Target, a bacterial cupin domain-containing protein: METNPTERKSNNSTPLRPEGERDLDAPMVTMDLFSLKTQIKEEESYKNSDRNAITIFKSEGMRIVLVALHEGAEMKTHKAPGMISVQVLEGHISFKTDQKTADRTTGQMLVLHAGIPHSVIAKTESVFLLTLSLKTESN

Starting nanobody (VHH): QVQLVESGGGLVQPGRSLRLSCAASGYDFASNDMAWYRQAPGKQRELVASITIYGAAEYADSVKGRFTISRDNGKNTVYLQMNSLKPEDTAVYYCNVVGKGYWGQGTQVTVSS

Computed backbone of the complex, before any changes:
Amino acid sequence: METNPTERKSNNSTPLRPEGERDLDAPMVTMDLFSLKTQIKEEESYKNSDRNAITIFKSEGMRIVLVALHEGAEMKTHKAPGMISVQVLEGHISFKTDQKTADRTTGQMLVLHAGIPHSVIAKTESVFLLTLSLKTESN
Amino acid sequence: QVQLVESGGGLVQPGRSLRLSCAASGYDFASNDMAWYRQAPGKQRELVASITIYGAAEYADSVKGRFTISRDNGKNTVYLQMNSLKPEDTAVYYCNVVGKGYWGQGTQVTVSS
Repeated sequence: METNPTERKSNNSTPLRPEGERDLDAPMVTMDLFSLKTQIKEEESYKNSDRNAITIFKSEGMRIVLVALHEGAEMKTHKAPGMISVQVLEGHISFKTDQKTADRTTGQMLVLHAGIPHSVIAKTESVFLLTLSLKTESN
Repeated sequence: QVQLVESGGGLVQPGRSLRLSCAASGYDFASNDMAWYRQAPGKQRELVASITIYGAAEYADSVKGRFTISRDNGKNTVYLQMNSLKPEDTAVYYCNVVGKGYWGQGTQVTVSS
């Protein structure tokens, strides 16, 4: 009788990301952003750092990442390898490029073309959904 | 020129912890994903953990739950916290810029009673 695969210890995963057989590139990947928003803040990496992030979907052409930033945390200037969208699920971020600063709060979003340097500062504790499109042409 | 300098290795008893650091310079660190690999004597180099520019981490099954990769873009440094070390973790550990041919010289980790 197979009674107890409640084997939290049998996974050898992180305590907050049980065995990572989440198939990040199945034909259909489903996710619960409300649950993930709670999880991302409870993980030790969030407690031991100014941020945490969870890859939700990863394929050759698209990546989706949930990001949590403590108040005052800064993602210093960097470039994305593709076009991005940023949708704020909680809090207030200031998103800066050389030409524009956009303050976004819950429910607001922005889109940025690839290769544009940008930085992000969390004005309050914030969670946002980042979607990255990696293909610019079909070769 | 790109430089990656690993440190923090050593000899430890099973069950103990080590924290590795990789100091990076000479490239746009914040715009590149980073990884830790390891190579035991007589074995192929294997991926241990990787971390995206956004901080999202992935792990080899053999280290999930025990190792944690992190990065500090303000210090251009990537870390590997290795807890509950086992003799099987004995290897030279290298950091790497993902998708690029840049490697450090490695730091030896030996887990032995």

The site on the target comprised strand residues R51, A53, I54, T55, K58, R63, V65, V67, M75, I84 and L130, loop residues T14, E21 and K76 through A80, and helical N12. Numbering runs sequentially along each chain, without an antibody numbering scheme, and mutations always refer to the nanobody.

Every structure and every gain or loss described here was computed, not measured. Each design was made from the best one so far, called the baseline, and compared with it. The first baseline was the starting nanobody, which could not be placed on the target with confidence.

T52V, in CDR2, gave a poorer predicted binder. Valine kept the branched shape of threonine while replacing its hydroxyl with a methyl group. Neither version had a reliable pose, so there were no contacts to explain the difference.

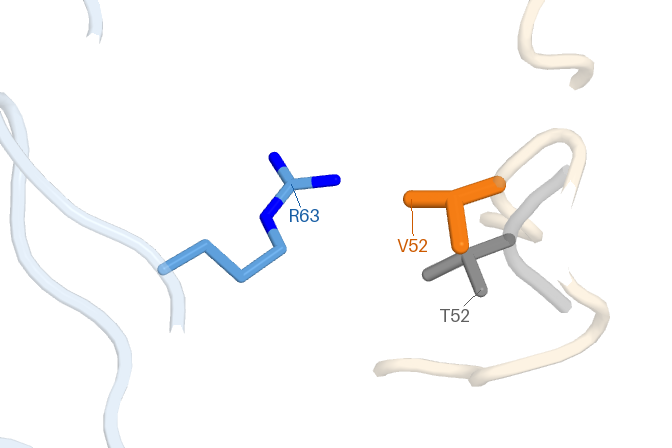
T52V is shown near target R63, with the old side chain in gray, the new one in orange and target residues in blue. Throughout, dashed lines are the polar contacts of just the one model drawn; the description keeps to bonds found in a majority of the models.

With S31T/Y54L, predicted affinity fell. The pair added a methyl group in CDR1 and exchanged an aromatic ring in CDR2 for a smaller aliphatic side chain. The binding mode remained uncertain, and the loss could not be assigned to either mutation.

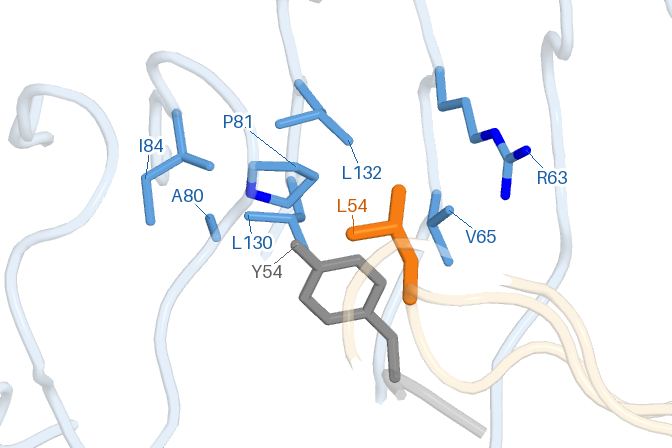
Y54L is shown with target R63, V65, A80, P81, I84, L130 and L132.

G55Y raised predicted affinity and became the baseline. The nanobody now had a credible pose, in which Y55 of CDR2 lay against target R51 and formed a hydrogen bond to it. Tyrosine suits an arginine neighbor because it offers both a flat surface and a polar hydroxyl. Glycine has neither, so the new side chain probably helped anchor the loop.

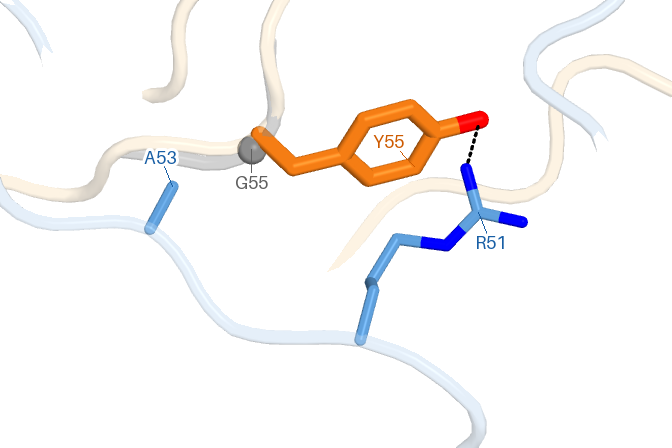
G55Y is shown beside target R51 and A53.

D33W/Y59F was a much poorer predicted binder. In the baseline, D33 of CDR1 formed a salt bridge with target R63, while binder Y59 had no consistent partner. After the mutations, the pose was no longer trustworthy. Replacing a small, charge-paired acid with a bulky neutral ring was the likelier cause, although the two changes were not separated.

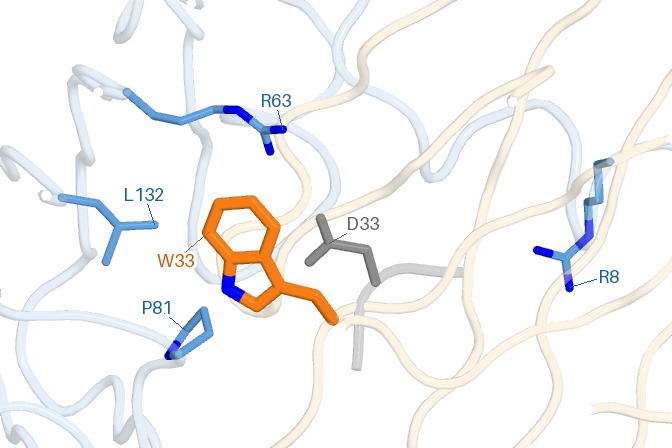
D33W is shown with target R8, R63, P81 and L132.

Predicted affinity fell with E58M/Y59N, both in CDR2. Binder E58 had rested against target K58 and made a salt bridge with it, whereas the mutant had no dependable placement. Methionine has roughly the reach of glutamate but no charge, so losing the ion pair was a plausible explanation. Y59N may also have contributed.

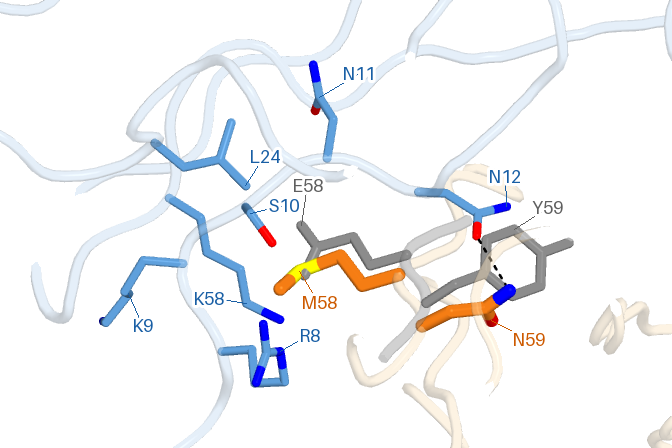
E58M/Y59N is shown with target R8 through N12, L24 and K58.

T52D/I53L produced a large rise in predicted affinity and was carried forward alongside G55Y. Binder T52 had simply leaned on target R63, but D52 formed a salt bridge with it. At binder position 53, isoleucine and leucine both made only glancing contacts around the target's H78 to A80 loop.

The pose also moved, bringing binder Y54 against target V65 and removing the hydrogen bond between binder Y55 and target R51. Giving the target's R63 another acidic partner looked like the main benefit, but the leucine and the repositioning could have shared in it.

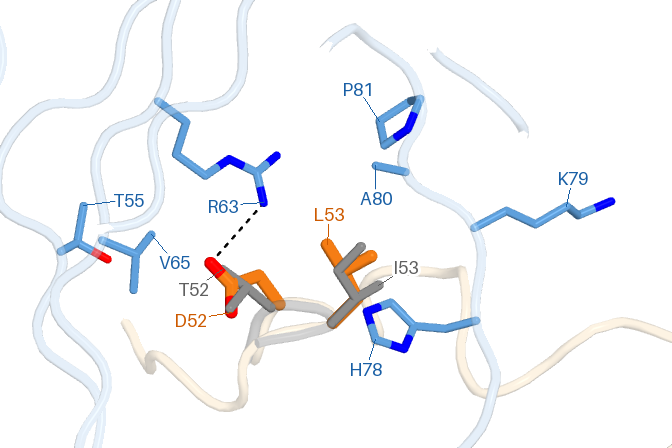
T52D/I53L is shown with target T55, R63, V65 and H78 through P81.

A30I/L53I lowered predicted affinity. In CDR1, A30 had only grazed target T77 and H78, and the larger I30 made fuller contact with that histidine. Restoring isoleucine at binder position 53 kept light contact with the target loop, now brushing P81 instead of R63. These contacts did not clearly explain the loss, but they showed that added packing need not improve a design.

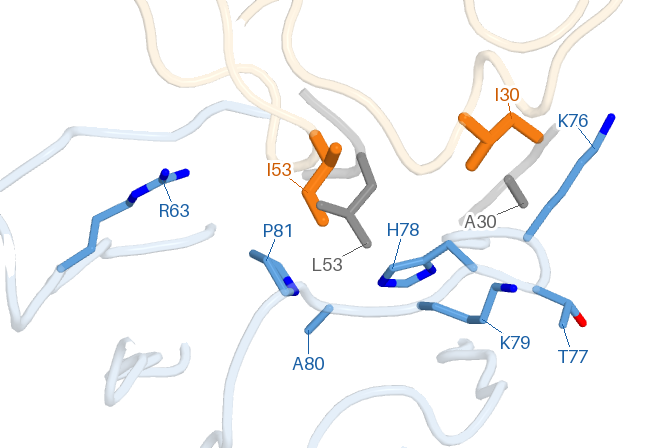
A30I/L53I is shown with target R63 and K76 through P81.

Y55D/Y59T made a poorer predicted binder. Binder D55 stayed against target R51 and gained a salt bridge to it. Binder Y59, which in this baseline rested on target T14, gave way to a threonine that hydrogen-bonded to the backbone of target S13. Meanwhile, framework K64 lost its contact with that serine.

Polar groups must shed water before they can pair, so the new bonds may not have repaid that cost and the removal of two aromatic rings.

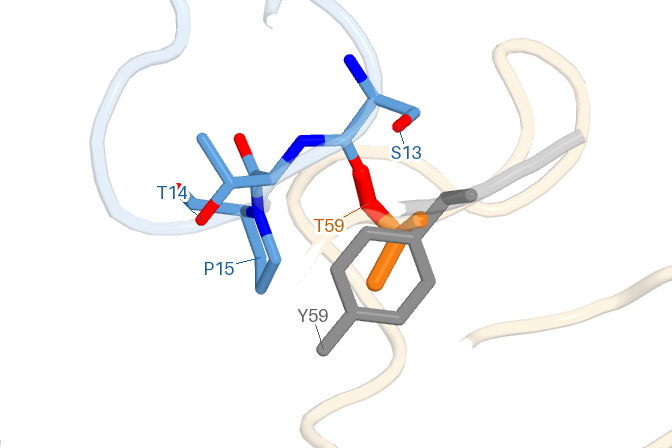
Y59T is shown beside target S13, T14 and P15.

With A30Q/A56H, predicted affinity fell sharply. Binder A56 in CDR2 had sat against target A53, while binder A30 had been at the fringe of the interface. The mutant could not be positioned reliably. Close contact between two alanines may have left too little room for a histidine ring, though an effect of the glutamine could not be excluded.

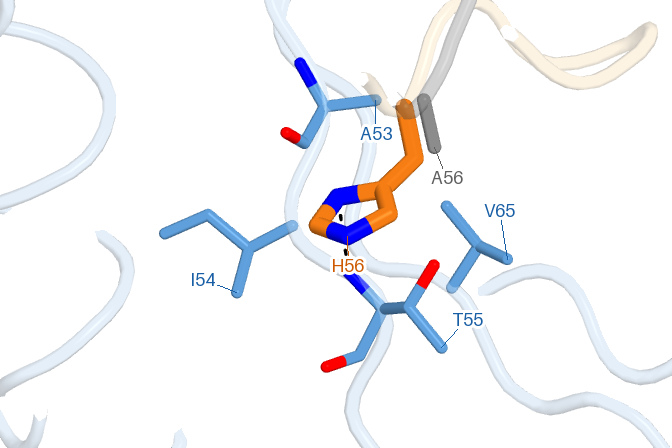
A56H is shown with target A53, I54, T55 and V65.

D28N/Y55G was a far poorer predicted binder. In CDR1, D28 had skimmed target K79, while N28 found no lasting contact. Removing the ring at binder position 55 gave up the packing against target R51 and left only a faint contact with target A53. The nanobody shifted, and its S31 and K64 lost their packing against target K79 and S13, respectively. Either mutation could have driven that movement.

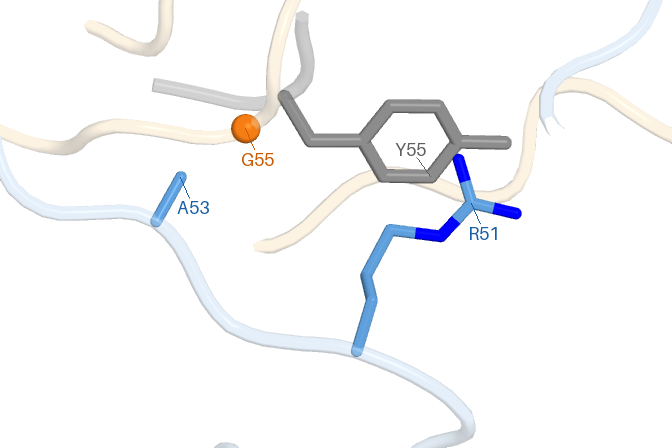
Y55G is shown with target R51 and A53.

D28N alone reduced predicted affinity. The asparagine still lightly touched target K79, but the pose changed, and binder Y54 and K64 lost their packing against target M75 and S13, respectively. The aspartate's charge may have helped orient CDR1 toward the target lysine even without a salt bridge. This loss was smaller than that of D28N/Y55G, suggesting that removing the tyrosine had done additional harm there.

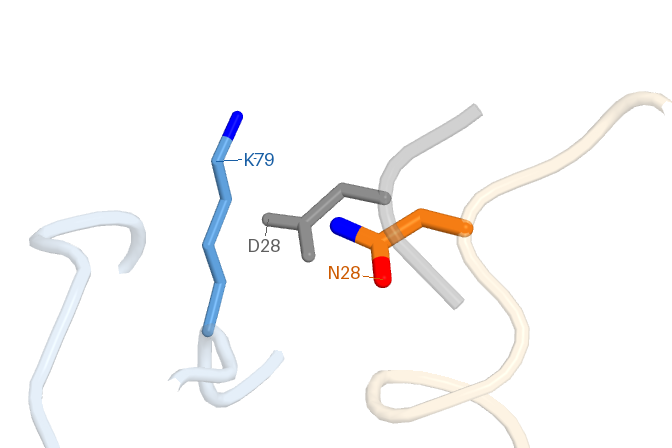
D28N is shown next to target K79.

Predicted affinity dropped steeply with D52T/Y55G. These reversions removed the side chains that formed a salt bridge with target R63 and lay against target R51, and no convincing pose remained. The design differed from the start only by I53L, so that leucine was not sufficient by itself to establish the modelled interface.

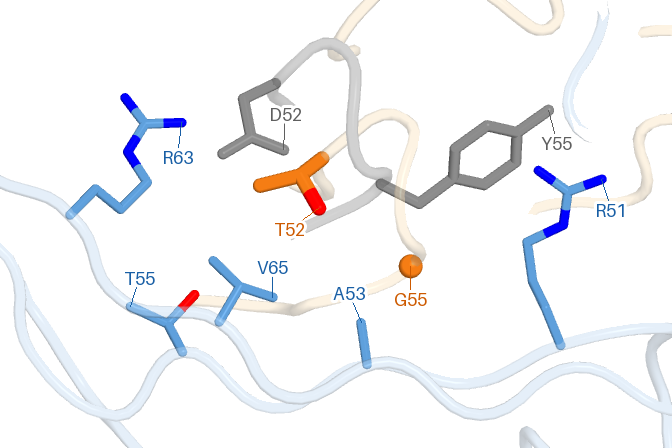
D52T/Y55G is shown with target R51, A53, T55, R63 and V65.

A57P/Y59H, both in CDR2, gave a better predicted binder and became the baseline. Binder A57 had made no persistent contact, and P57 only just reached target A53. Binder H59 gave up the tyrosine's contact with target T14 without finding a stable replacement. The contacts therefore did not explain the gain. Proline restricts the backbone and may have favored a suitable CDR2 shape, but neither mutation was tried alone.

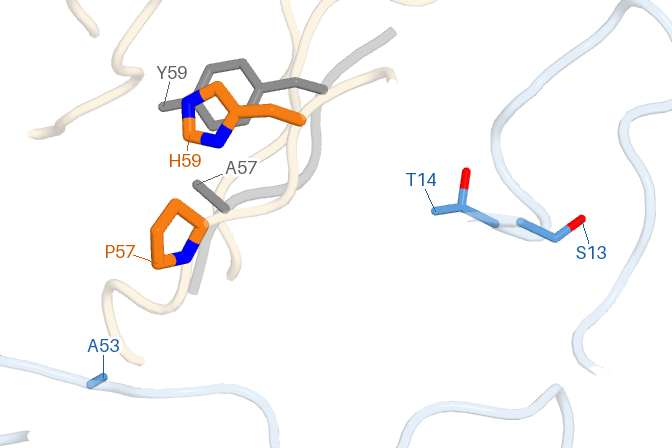
A57P/Y59H is shown with target S13, T14 and A53.

L53T/V98M caused a large fall in predicted affinity. Binder L53 had lightly contacted target R63, H78, K79 and A80, whereas T53 brushed only target M75 and H78 in an altered pose. Position 98 in CDR3 had no regular contact before or after. The shorter, more polar threonine may have fitted the target loop less well, although M98 could have acted indirectly through the nanobody's own structure.

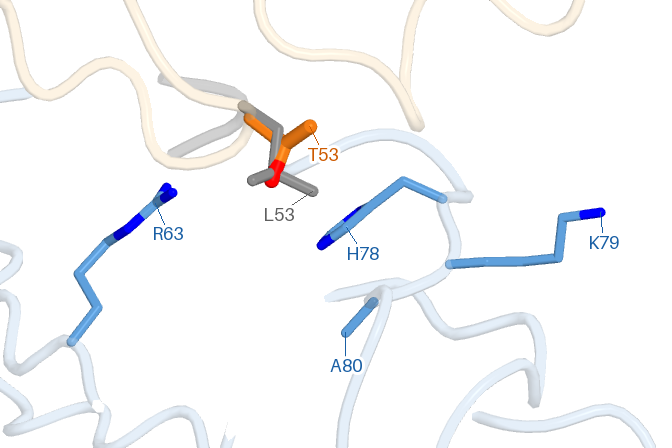
L53T is shown with target R63, H78, K79 and A80.

S50M/L53Y yielded a much poorer predicted binder. At binder position 50, both serine and methionine made only marginal contact with target K58. Binder Y53 pressed against target H78, A80 and P81 more fully than leucine had, and the pose shifted. The extra bulk of either new residue may have pushed CDR2 away from a more favorable arrangement.

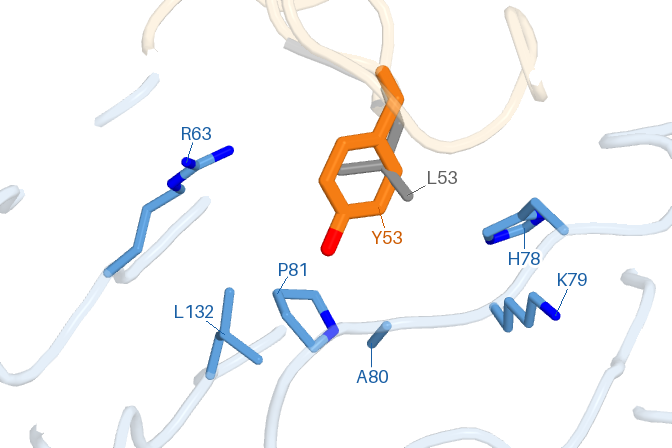
L53Y is shown with target R63, H78 through P81 and L132.

The best design overall carried T52D/I53L/G55Y/A57P/Y59H, all in CDR2. It was a far better predicted binder than the start and had a confidently modelled interface.

Final sequence: QVQLVESGGGLVQPGRSLRLSCAASGYDFASNDMAWYRQAPGKQRELVASIDLYYAPEHADSVKGRFTISRDNGKNTVYLQMNSLKPEDTAVYYCNVVGKGYWGQGTQVTVSS

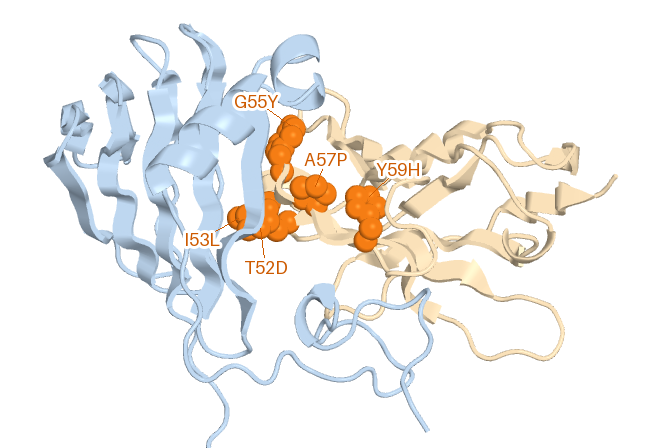
The whole final complex is shown with the target in pale blue, the binder in pale orange and the side chains that differ from the start as orange spheres.

For this target, the predictions favored acidic side chains facing its basic residues, together with aromatic packing on its strands. Binder D33 and D52 both formed salt bridges with target R63, and binder E58 paired with target K58. Binder Y54 covered the hydrophobic target residues V65, M75 and L130, while binder Y55 lay against target R51. The small binder residue A56 fitted against target A53 and I54.

Around that core, binder S31 contacted target K79 and hydrogen-bonded to its backbone, and framework K64 hydrogen-bonded to target N12. The predictions preferred aspartate to asparagine at binder position 28. They also favored keeping L53 and the P57/H59 pair, though that evidence came from combined mutations. Framework D61 sat near target E21, a possible repulsion that no design tested.

The changes to avoid, by these predictions, were neutralizing the binder's interface acids, replacing its tyrosines at 54 and 55, and adding bulk at 30, 50, 53 or 56, bearing in mind that most were tried in pairs. Even a new salt bridge or closer packing could accompany lower predicted affinity, so each contact had to be weighed against what it replaced.